Tuning an antibody against an XRE family regulator

The starting design is an antibody Fv, a paired VH and VL, set against an XRE family transcriptional regulator from Cyanophyceae. All structures and binding effects here are computed, and experiments might show something different.

Target: MYASLPRRQRKRHHRVDEIKVLPLEPSEFCKRWVDMPPEERGYYKVCVKAPAAATGLSERTVQGWGKNFEKRPDYVLNILRKEDILNQIRKLVLPPDAIKE

Starting design: VH: QVQLLESGGKLVKPGGSLRLSCAASGFNIGNYPMIWIRQAPGKGLEWISYIGAQINVTIYADSLMGRFTISRDNAKNSLYLQMNSLRTEDTAVYYCARRYYDPSSKDRHRRYIEHWGQGTLVTVSS VL: DIVMTQSPLSLPVTPGEPASISCRSSQSLLNSNGYSNLEWYLQKPGQSPQLLIYLVSKRFSGVPDRFSGSGSGTDFTLKISRVEAEDAGVYYCMQSGGLPYTFGGGTKVEIK

Co-folded model of the target and the binder:
């Protein structure tokens, strides 16, 4: 009956879609933005907080995605990519006081 | 030059609430991990709360039992500590601090506290 | 929680003499990449703490080379080769290798 799970059809190439829609897995989001080395004791506990803060979902919900977040819903990938882009832009912003000098 | 200036410390009765502020200058407070550390009179230092750079990941010492909330207002370039259900053992000087963070960082092992405010005294007494 | 134990609690020192402060952690601070996040802070009388040493042995910018840190695993030492009057204050070790981050109880260095 089902040969595979339903899949999003392959989109036609569109410049806007290419720029804005590059999915980002929660584990990779954590590697980029969690301010802690992965080998530190307590890393997973902090990692759970990062996608929760970025998506507005509860920590309990994010914990349900598994240790590597493999069971995450597909819709969070674009949210995390957008937050990643915003964070990259925020890193480039000068402090307000620095501009006056 | 980086500066941190705490305010809001005062005498409060047990069970009361108080919000501490920390005004930052010389840097964008949203780009650095920020922490609160306290020191009871004549005692040592205690780390109590943390808010992450870029995203608002918050972490608290278990001893706070959920009574305190750290937050940040980037438009005012300020850090806050909301303290509820205050107890006499919360009497301390409260420091805000900026942790080392290199925005281009490949290395997360350098996590020392490089900038401290002057502290603000909270006294909880009946 | 990682308990950080400092000794001595009080250390009177004659100017020009060496000083040594011990810090012991209740579990190893060595992570899998070979780093130990152990720091030393000085709080001079009436002042906020200031960073002296990070990653066990690295001097923070502007810290005189009479300050040195050493150790591994659970045992760490701060040494001052020739104590000066300005070195008076309370020294704290701190671990930042695992949450919650914890400080030692402090060692008060007094100038005799």
């Amino acid at each position: 009956m089902y040969a595979s799970l339903p899949r999003r059809q392959r989109k036609r190439h569109h410049r806007v879609d290419e720029i804005k829609v590059l999915p980002l897995e929660p584990s990779e989001f954590c590697k980029r933005w969690v301010d802690m080395p992965p080998e530190e004791r307590g890393y997973y506990k902090v990692c759970v907080k990062a996608p929760a803060a970025a998506t507005g979902l509860s920590e309990r919900t994010v914990q349900g995605w598994g240790k590597n977040f493999e069971k995450r819903p597909d819709y969070v990938l674009n949210i995390l990519r957008k937050e990643d882009i915003l964070n990259q832009i925020r890193k480039l912003v000068l402090p307000p006081d620095a501009i006056k000098e | 030059q980086v500066q941190l200036l705490e305010s809001g410390g005062k005498l409060v009765k047990p069970g009361g609430s108080l919000r501490l502020s920390c005004a930052a200058s010389g840097f964008n407070i949203g780009n650095y991990p920020m922490i609160w550390i306290r020191q009871a009179p004549g005692k040592g230092l205690e780390w109590i709360s943390y808010i992450g750079a870029q995203i608002n990941v918050t972490i608290y010492a278990d001893s706070l039992m959920g009574r305190f909330t750290i937050s940040r207002d980037n438009a005012k370039n300020s850090l806050y500590l909301q303290m509820n259900s205050l107890r006499t053992e919360d009497t301390a000087v409260y420091y805000c601090a900026r942790r080392y963070y290199d925005p281009s960082s490949k290395d997360r092992h350098r996590r020392y506290i490089e900038h401290w405010g002057q502290g603000t005294l909270v006294t909880v007494s009946s | 929680d990682i308990v950080m134990t400092q000794s001595p609690l009080s250390l009177p020192v004659t100017p020009g003499e060496p000083a040594s402060i011990s810090c012991r952690s209740s579990q190893s601070l060595l992570n899998s990449n070979g780093y130990s996040n152990l720091e030393w802070y000085l709080q001079k009388p009436g002042q906020s703490p200031q960073l002296l040493i990070y990653l066990v042995s690295k001097r923070f910018s502007g810290v005189p080379d009479r300050f040195s840190g050493s150790g591994s695993g659970t045992d760490f030492t701060l040494k001052i080769s020739r104590v000066e009057a300005e070195d008076a204050g309370v020294y704290y070790c701190m671990q930042s290798g695992g949450l919650p981050y914890t400080f030692g109880g402090g060692t008060k260095v007094e100038i005799k």

Numbering runs sequentially along each chain rather than by an antibody scheme. Binder residues are marked VH or VL, and the rest belong to the target.

The Fv sits over an acidic target loop and nearby helices. CDR-H3 follows the loop from Val34 to Glu40, where VH Arg111 forms a salt bridge. CDR-H2 rests against Trp33, Val46, Lys49 and Ala50, and CDR-L1 meets Glu39.

1. The first round tries VH Gln54Val/VL Gly97Lys/VL Tyr101Ile. VH Gln54 lies against Trp33 and Asn87, VL Gly97 grazes Glu40 and Arg41, and VL Tyr101 brushes Met36 and Glu40. Predicted binding moves downward, so the starting design remains the current lead. The valine keeps Trp33, the lysine makes a backbone hydrogen bond with Arg41, and the isoleucine finds no steady partner. VH Arg108 loses its bond to Val34, which may matter, but no single change can be blamed.

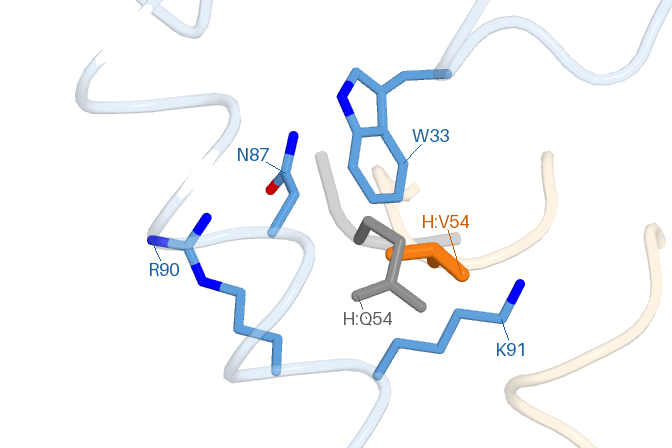
VH Gln54Val near Trp33, Asn87, Arg90 and Lys91, with the old side chain gray, the new one orange and target residues blue. Dashes in these pictures mark polar contacts in a single prediction; the discussion ignores those that don't recur across predictions.

2. VL Asn33Asp/VL Tyr101Phe replaces a hydrogen-bond partner of Glu39 and the tyrosine near Met36 and Glu40. This yields a binder predicted to be about equivalent to the current lead, which stays. The aspartate puts negative charge beside Glu39, the phenylalanine leans on Glu40, and the pose shifts. New CDR-H1 bonds to Asp97 may offset the repulsion.

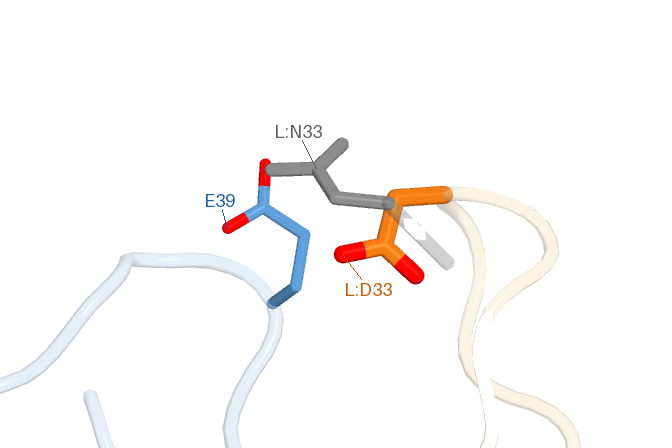
VL Asn33Asp beside Glu39.

3. In VH Tyr101Arg/VL Gly98Asp, the old tyrosine rests on Asp35 and the glycine skims Glu40 and Arg41. The variant's predicted affinity comes out ahead, making it the current lead. VH Arg101 forms a salt bridge with Asp35, and VL Asp98 forms one with Arg41. Each offers an opposite charge to its neighbor, a plausible source of the gain, though their shares cannot be separated.

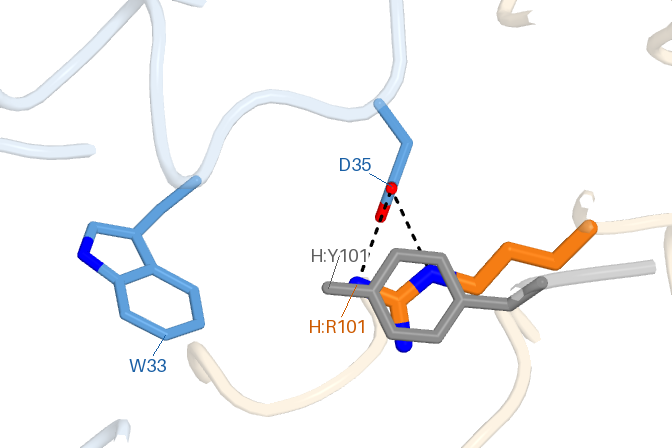
VH Tyr101Arg near Trp33 and Asp35.

4. VH Tyr32Ile removes a CDR-H1 ring that touches and hydrogen-bonds to Asp97. The modelled hold on the target is essentially unchanged, and the change is dropped. Isoleucine makes no lasting contact, while VL Gly97 gains a backbone bond to Gly42. The tyrosine's bond seems dispensable, perhaps because water readily satisfies an exposed aspartate.

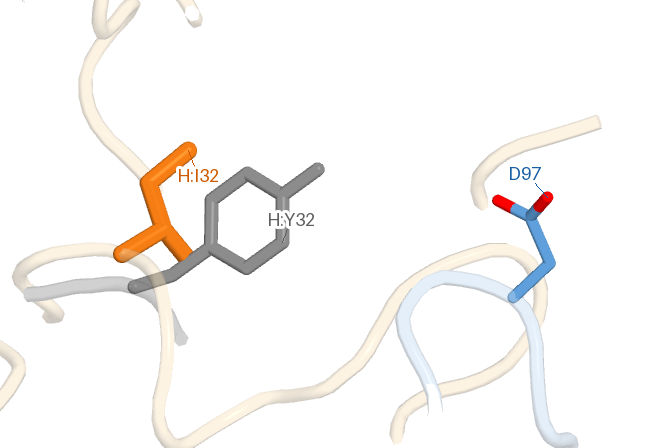
VH Tyr32Ile near Asp97.

5. VL Asn33Tyr swaps out a CDR-L1 amide that now hydrogen-bonds to Glu39 and Glu40. It is predicted to destabilize the complex and is set aside. The ring touches Glu39 but makes neither bond, and VL Ser32 loses its bond to the Glu39 backbone. Since the smaller aspartate was tolerated in round 2, bulk may be the trouble.

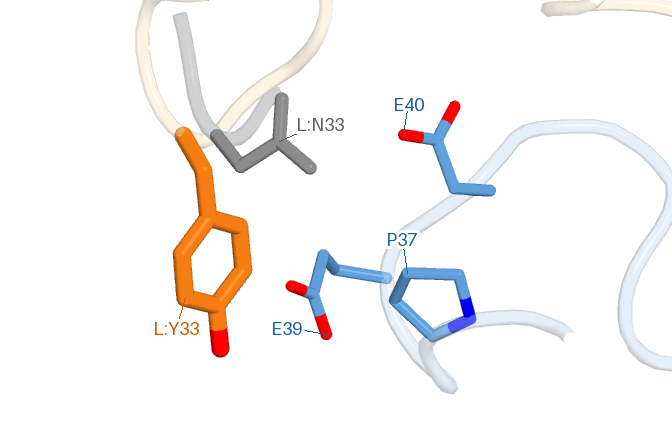
VL Asn33Tyr near Pro37, Glu39 and Glu40.

6. VH Arg108Lys/VH Arg111Leu alters CDR-H3. VH Arg108 bonds to the backbone of Lys31, Arg32 and Val34, and VH Arg111 pairs with Glu40. The predicted direction for binding is down, so both arginines stay. Lysine keeps only the Lys31 bond, and leucine touches Pro37 but cannot form a salt bridge. VH Arg99 also lets go of the Asp35 backbone. Arginine's broad tip can bond to several oxygens at once, which probably suits this loop.

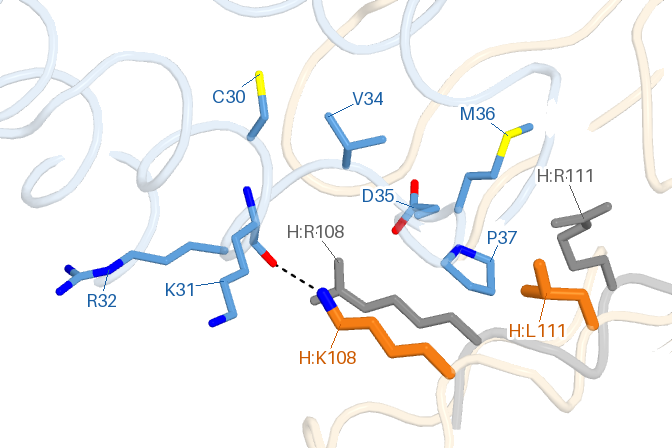
VH Arg108Lys/VH Arg111Leu along the target stretch from Cys30 to Pro37.

7. VH Phe27Asn replaces a ring that hardly reaches Asp97. The result is expected to bind about as well as the current lead and is not kept. Asparagine is just as peripheral, and a new salt bridge from VH Arg98 to Asp97 brings no evident benefit.

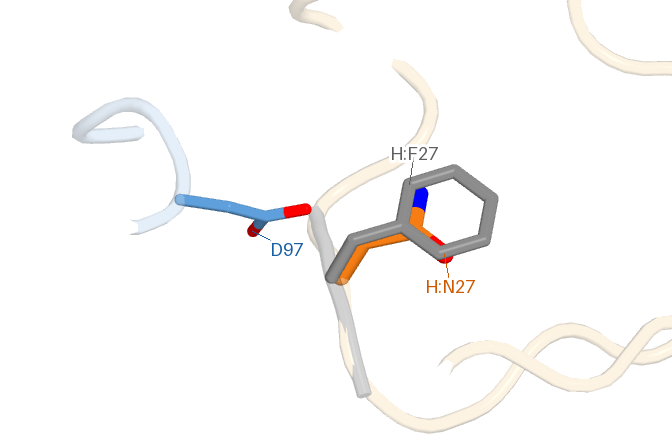
VH Phe27Asn near Asp97.

8. VH Tyr50Lys changes a CDR-H2 residue in faint contact with Asp35. Computed affinity comes out behind the current lead, so the tyrosine stays. The lysine remains marginal and forms no salt bridge. The contacts do not explain the loss.

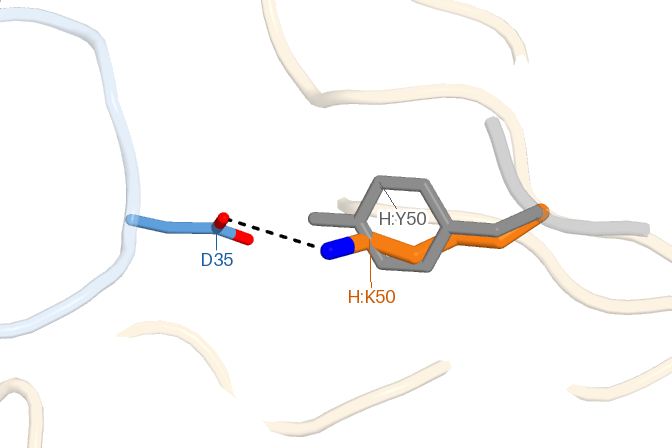
VH Tyr50Lys near Asp35.

9. VH Tyr32Gln/VH Pro33Arg replaces the tyrosine bonded to Asp97 and the proline against Asp35. The predicted grip loosens, and neither is kept. Glutamine preserves the Asp97 bond and arginine adds a salt bridge to Asp35, but VH Arg99 and VH Arg108 lose their contacts with Asp35. The newcomer may be competing for an aspartate that is already well served.

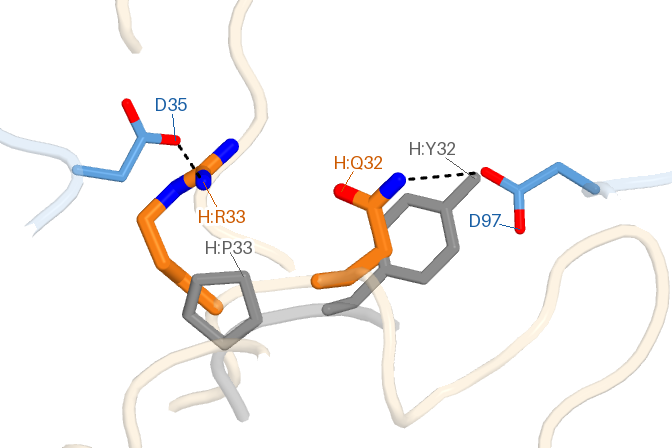
VH Tyr32Gln/VH Pro33Arg with Asp35 and Asp97.

10. VH Gly52Met adds a side chain at a CDR-H2 position with no regular target contact. It stabilizes the modelled complex and joins the current lead. Methionine settles against Val34, while VH Ile55 gains Asn87 and VL Leu99 gains Lys45 and Val46. A flexible, nonpolar side chain likely fills space that glycine left empty, outweighing some contacts lost nearby.

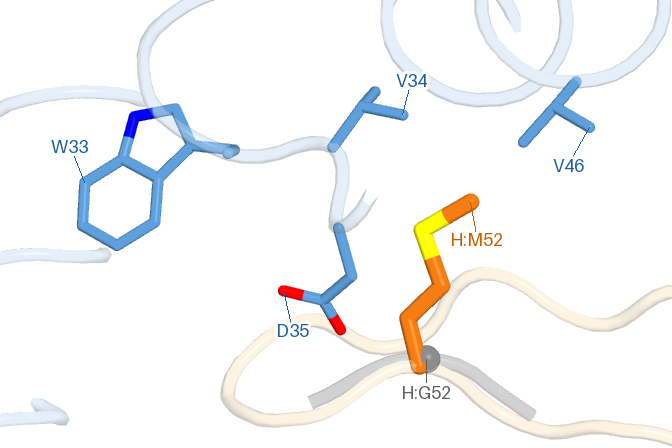
VH Gly52Met near Trp33, Val34, Asp35 and Val46.

11. Next comes VH Ile59Tyr/VH Arg99Thr/VH Arg111Glu. The isoleucine lies against Lys49, VH Arg99 bonds to the Asp35 backbone, and VH Arg111 touches Met36 and pairs with Glu40. Predicted binding drops sharply, and the current lead stands. Tyrosine reaches both Lys45 and Lys49, but the threonine and glutamate lose steady contact with the target. Removing positive charge and adding negative charge opposite an acidic loop is the likely cost, though the changes are not tested separately.

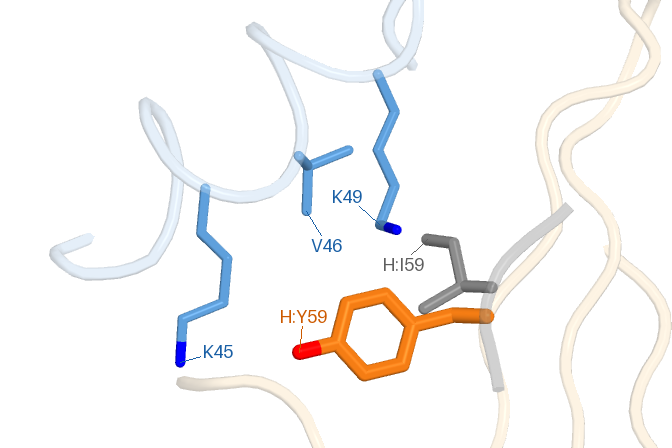
VH Ile59Tyr near Lys45, Val46 and Lys49.

12. In VH Asn28Thr/VH Gln54Val/VH His109Asn, the old asparagine bonds to Pro95 and Asp97, the glutamine now touches Lys91, and the histidine grazes Pro37 and Glu40. Together they yield a binder predicted to be tighter, which becomes the current lead. Threonine keeps those bonds and adds Leu94, valine nestles among Trp33, Arg90 and Lys91, and VH Asn109 stays peripheral. Extra nonpolar contact may explain the gain. The same valine appeared in round 1's weaker variant, so it cannot take the credit alone.

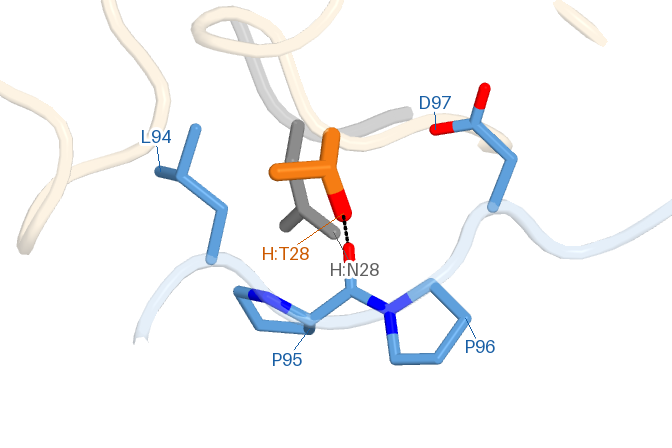
VH Asn28Thr beside Leu94, Pro95, Pro96 and Asp97.

13. VH Gly30Ile/VL Gly97Ser replaces one glycine that skims Leu94 and another whose backbone bonds to Gly42. Predicted affinity falls behind, and both glycines stay. Isoleucine reaches Arg90, but VH Thr28 loses its bonds to Pro95 and Asp97, and the serine lacks the Gly42 bond. A branched side chain may pull CDR-H1 out of position.

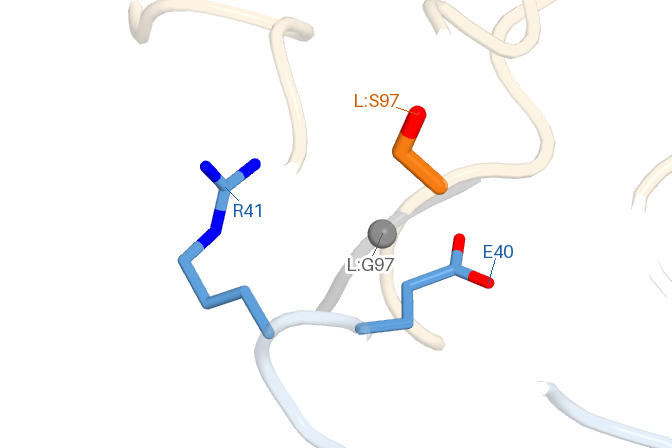
VL Gly97Ser near Glu40 and Arg41.

14. VL Leu30Val/VL Leu99Glu changes a leucine with no stable target contact and one that touches Lys45 and Val46. The computed hold is much the same, so the current lead stays. Valine just brushes Arg41. Glutamate keeps a backbone bond to Lys45 but gives up Val46, and VL Asp98 loses the salt bridge it now has with Lys45.

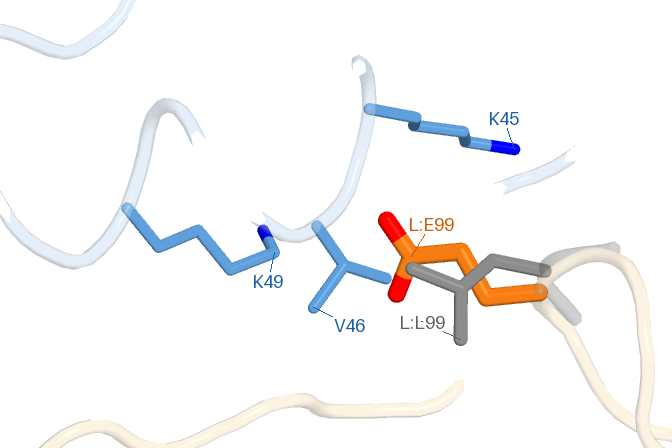
VL Leu99Glu near Lys45, Val46 and Lys49.

15. VL Leu99Glu alone replaces that leucine against Lys45 and Val46. It leaves the complex about as stable in the prediction and is not adopted. Glutamate again touches Lys45 without forming a salt bridge. The backbone bond, which both residues make, may matter more than the side chain.

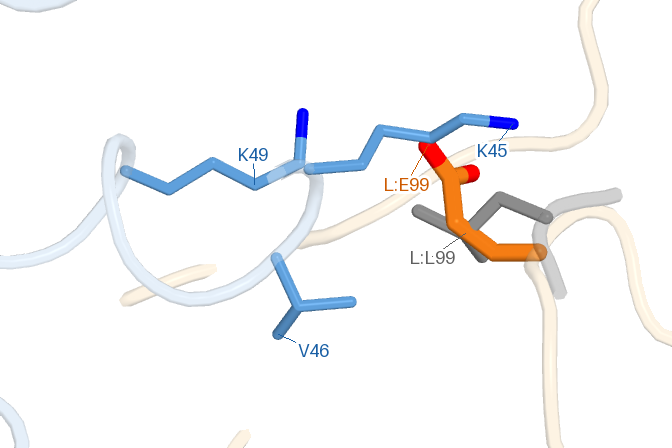
VL Leu99Glu with Lys45, Val46 and Lys49.

16. VL Gly97Ser alone changes the glycine bonded to Gly42. Predicted binding shows no clear movement, and the current lead remains. Serine keeps the backbone bond and touches Arg41, so a small side chain seems to fit. That points to VH Gly30Ile, alone or in combination, as the problem in round 13.

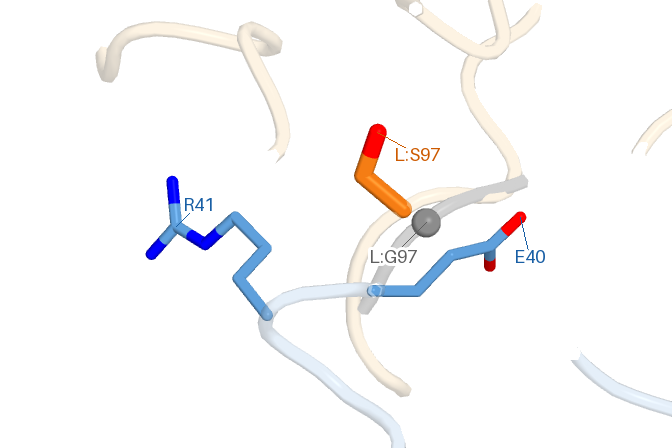
VL Gly97Ser beside Glu40 and Arg41.

17. VL Asn33Ala/VL Gly97Ser/VL Leu99Glu replaces residues that meet Glu39, Gly42, and Lys45 with Val46, respectively. The variant is predicted to match the current lead and is not kept. Alanine still touches Glu39, and the backbone bonds to Gly42 and Lys45 survive. VH Arg101 and VH Arg111 lose their salt bridges, perhaps offset by new hydrogen bonds from VH Arg111 to the Asp35 backbone and VL Asn31 to Glu40.

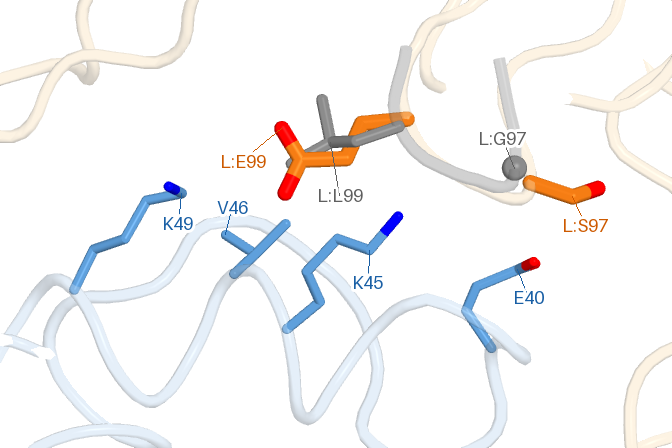
VL Gly97Ser/VL Leu99Glu near Glu40, Lys45, Val46 and Lys49.

The best design overall is the lead from round 12, carrying VH Asn28Thr/VH Gly52Met/VH Gln54Val/VH Tyr101Arg/VH His109Asn/VL Gly98Asp. It is predicted to bind far better than the start, and its interface is modelled with confidence.

Final design: VH: QVQLLESGGKLVKPGGSLRLSCAASGFTIGNYPMIWIRQAPGKGLEWISYIMAVINVTIYADSLMGRFTISRDNAKNSLYLQMNSLRTEDTAVYYCARRYRDPSSKDRNRRYIEHWGQGTLVTVSS VL: DIVMTQSPLSLPVTPGEPASISCRSSQSLLNSNGYSNLEWYLQKPGQSPQLLIYLVSKRFSGVPDRFSGSGSGTDFTLKISRVEAEDAGVYYCMQSGDLPYTFGGGTKVEIK

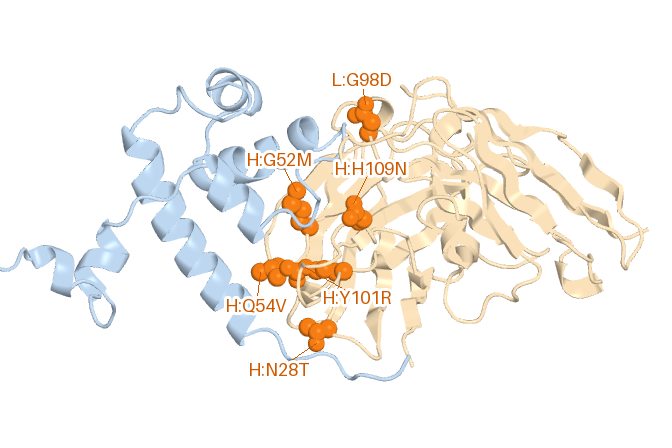
The final complex, with the target pale blue, the binder pale orange and side chains that differ from the start as orange spheres.

What does this target want? The predictions favor arginines along its acidic loop: VH Arg101 at Asp35, VH Arg108 along the backbone and VH Arg111 at Glu40, though individual salt bridges can come and go. On the basic side, they favor a design with VL Asp98, which pairs first with Arg41 and finally with Lys45.

They also favor nonpolar side chains in CDR-H2. VH Met52 against Val34 is the one gain traced to a single change, and VH Val54, VH Ile55, VH Val57 and VH Ile59 cover Trp33 and the neighboring helices. In CDR-H1, small polar residues at VH 28 and 31 hold the stretch from Leu94 to Asp97. VL 97 and 99 contribute backbone bonds and tolerate serine and glutamate, respectively.

The predictions argue against stripping arginines from CDR-H3, putting a large ring at VL 33 or placing lysine at VH 50. More tentatively, they discourage bulk at VH 30 and crowding Asp35 with another arginine at VH 33.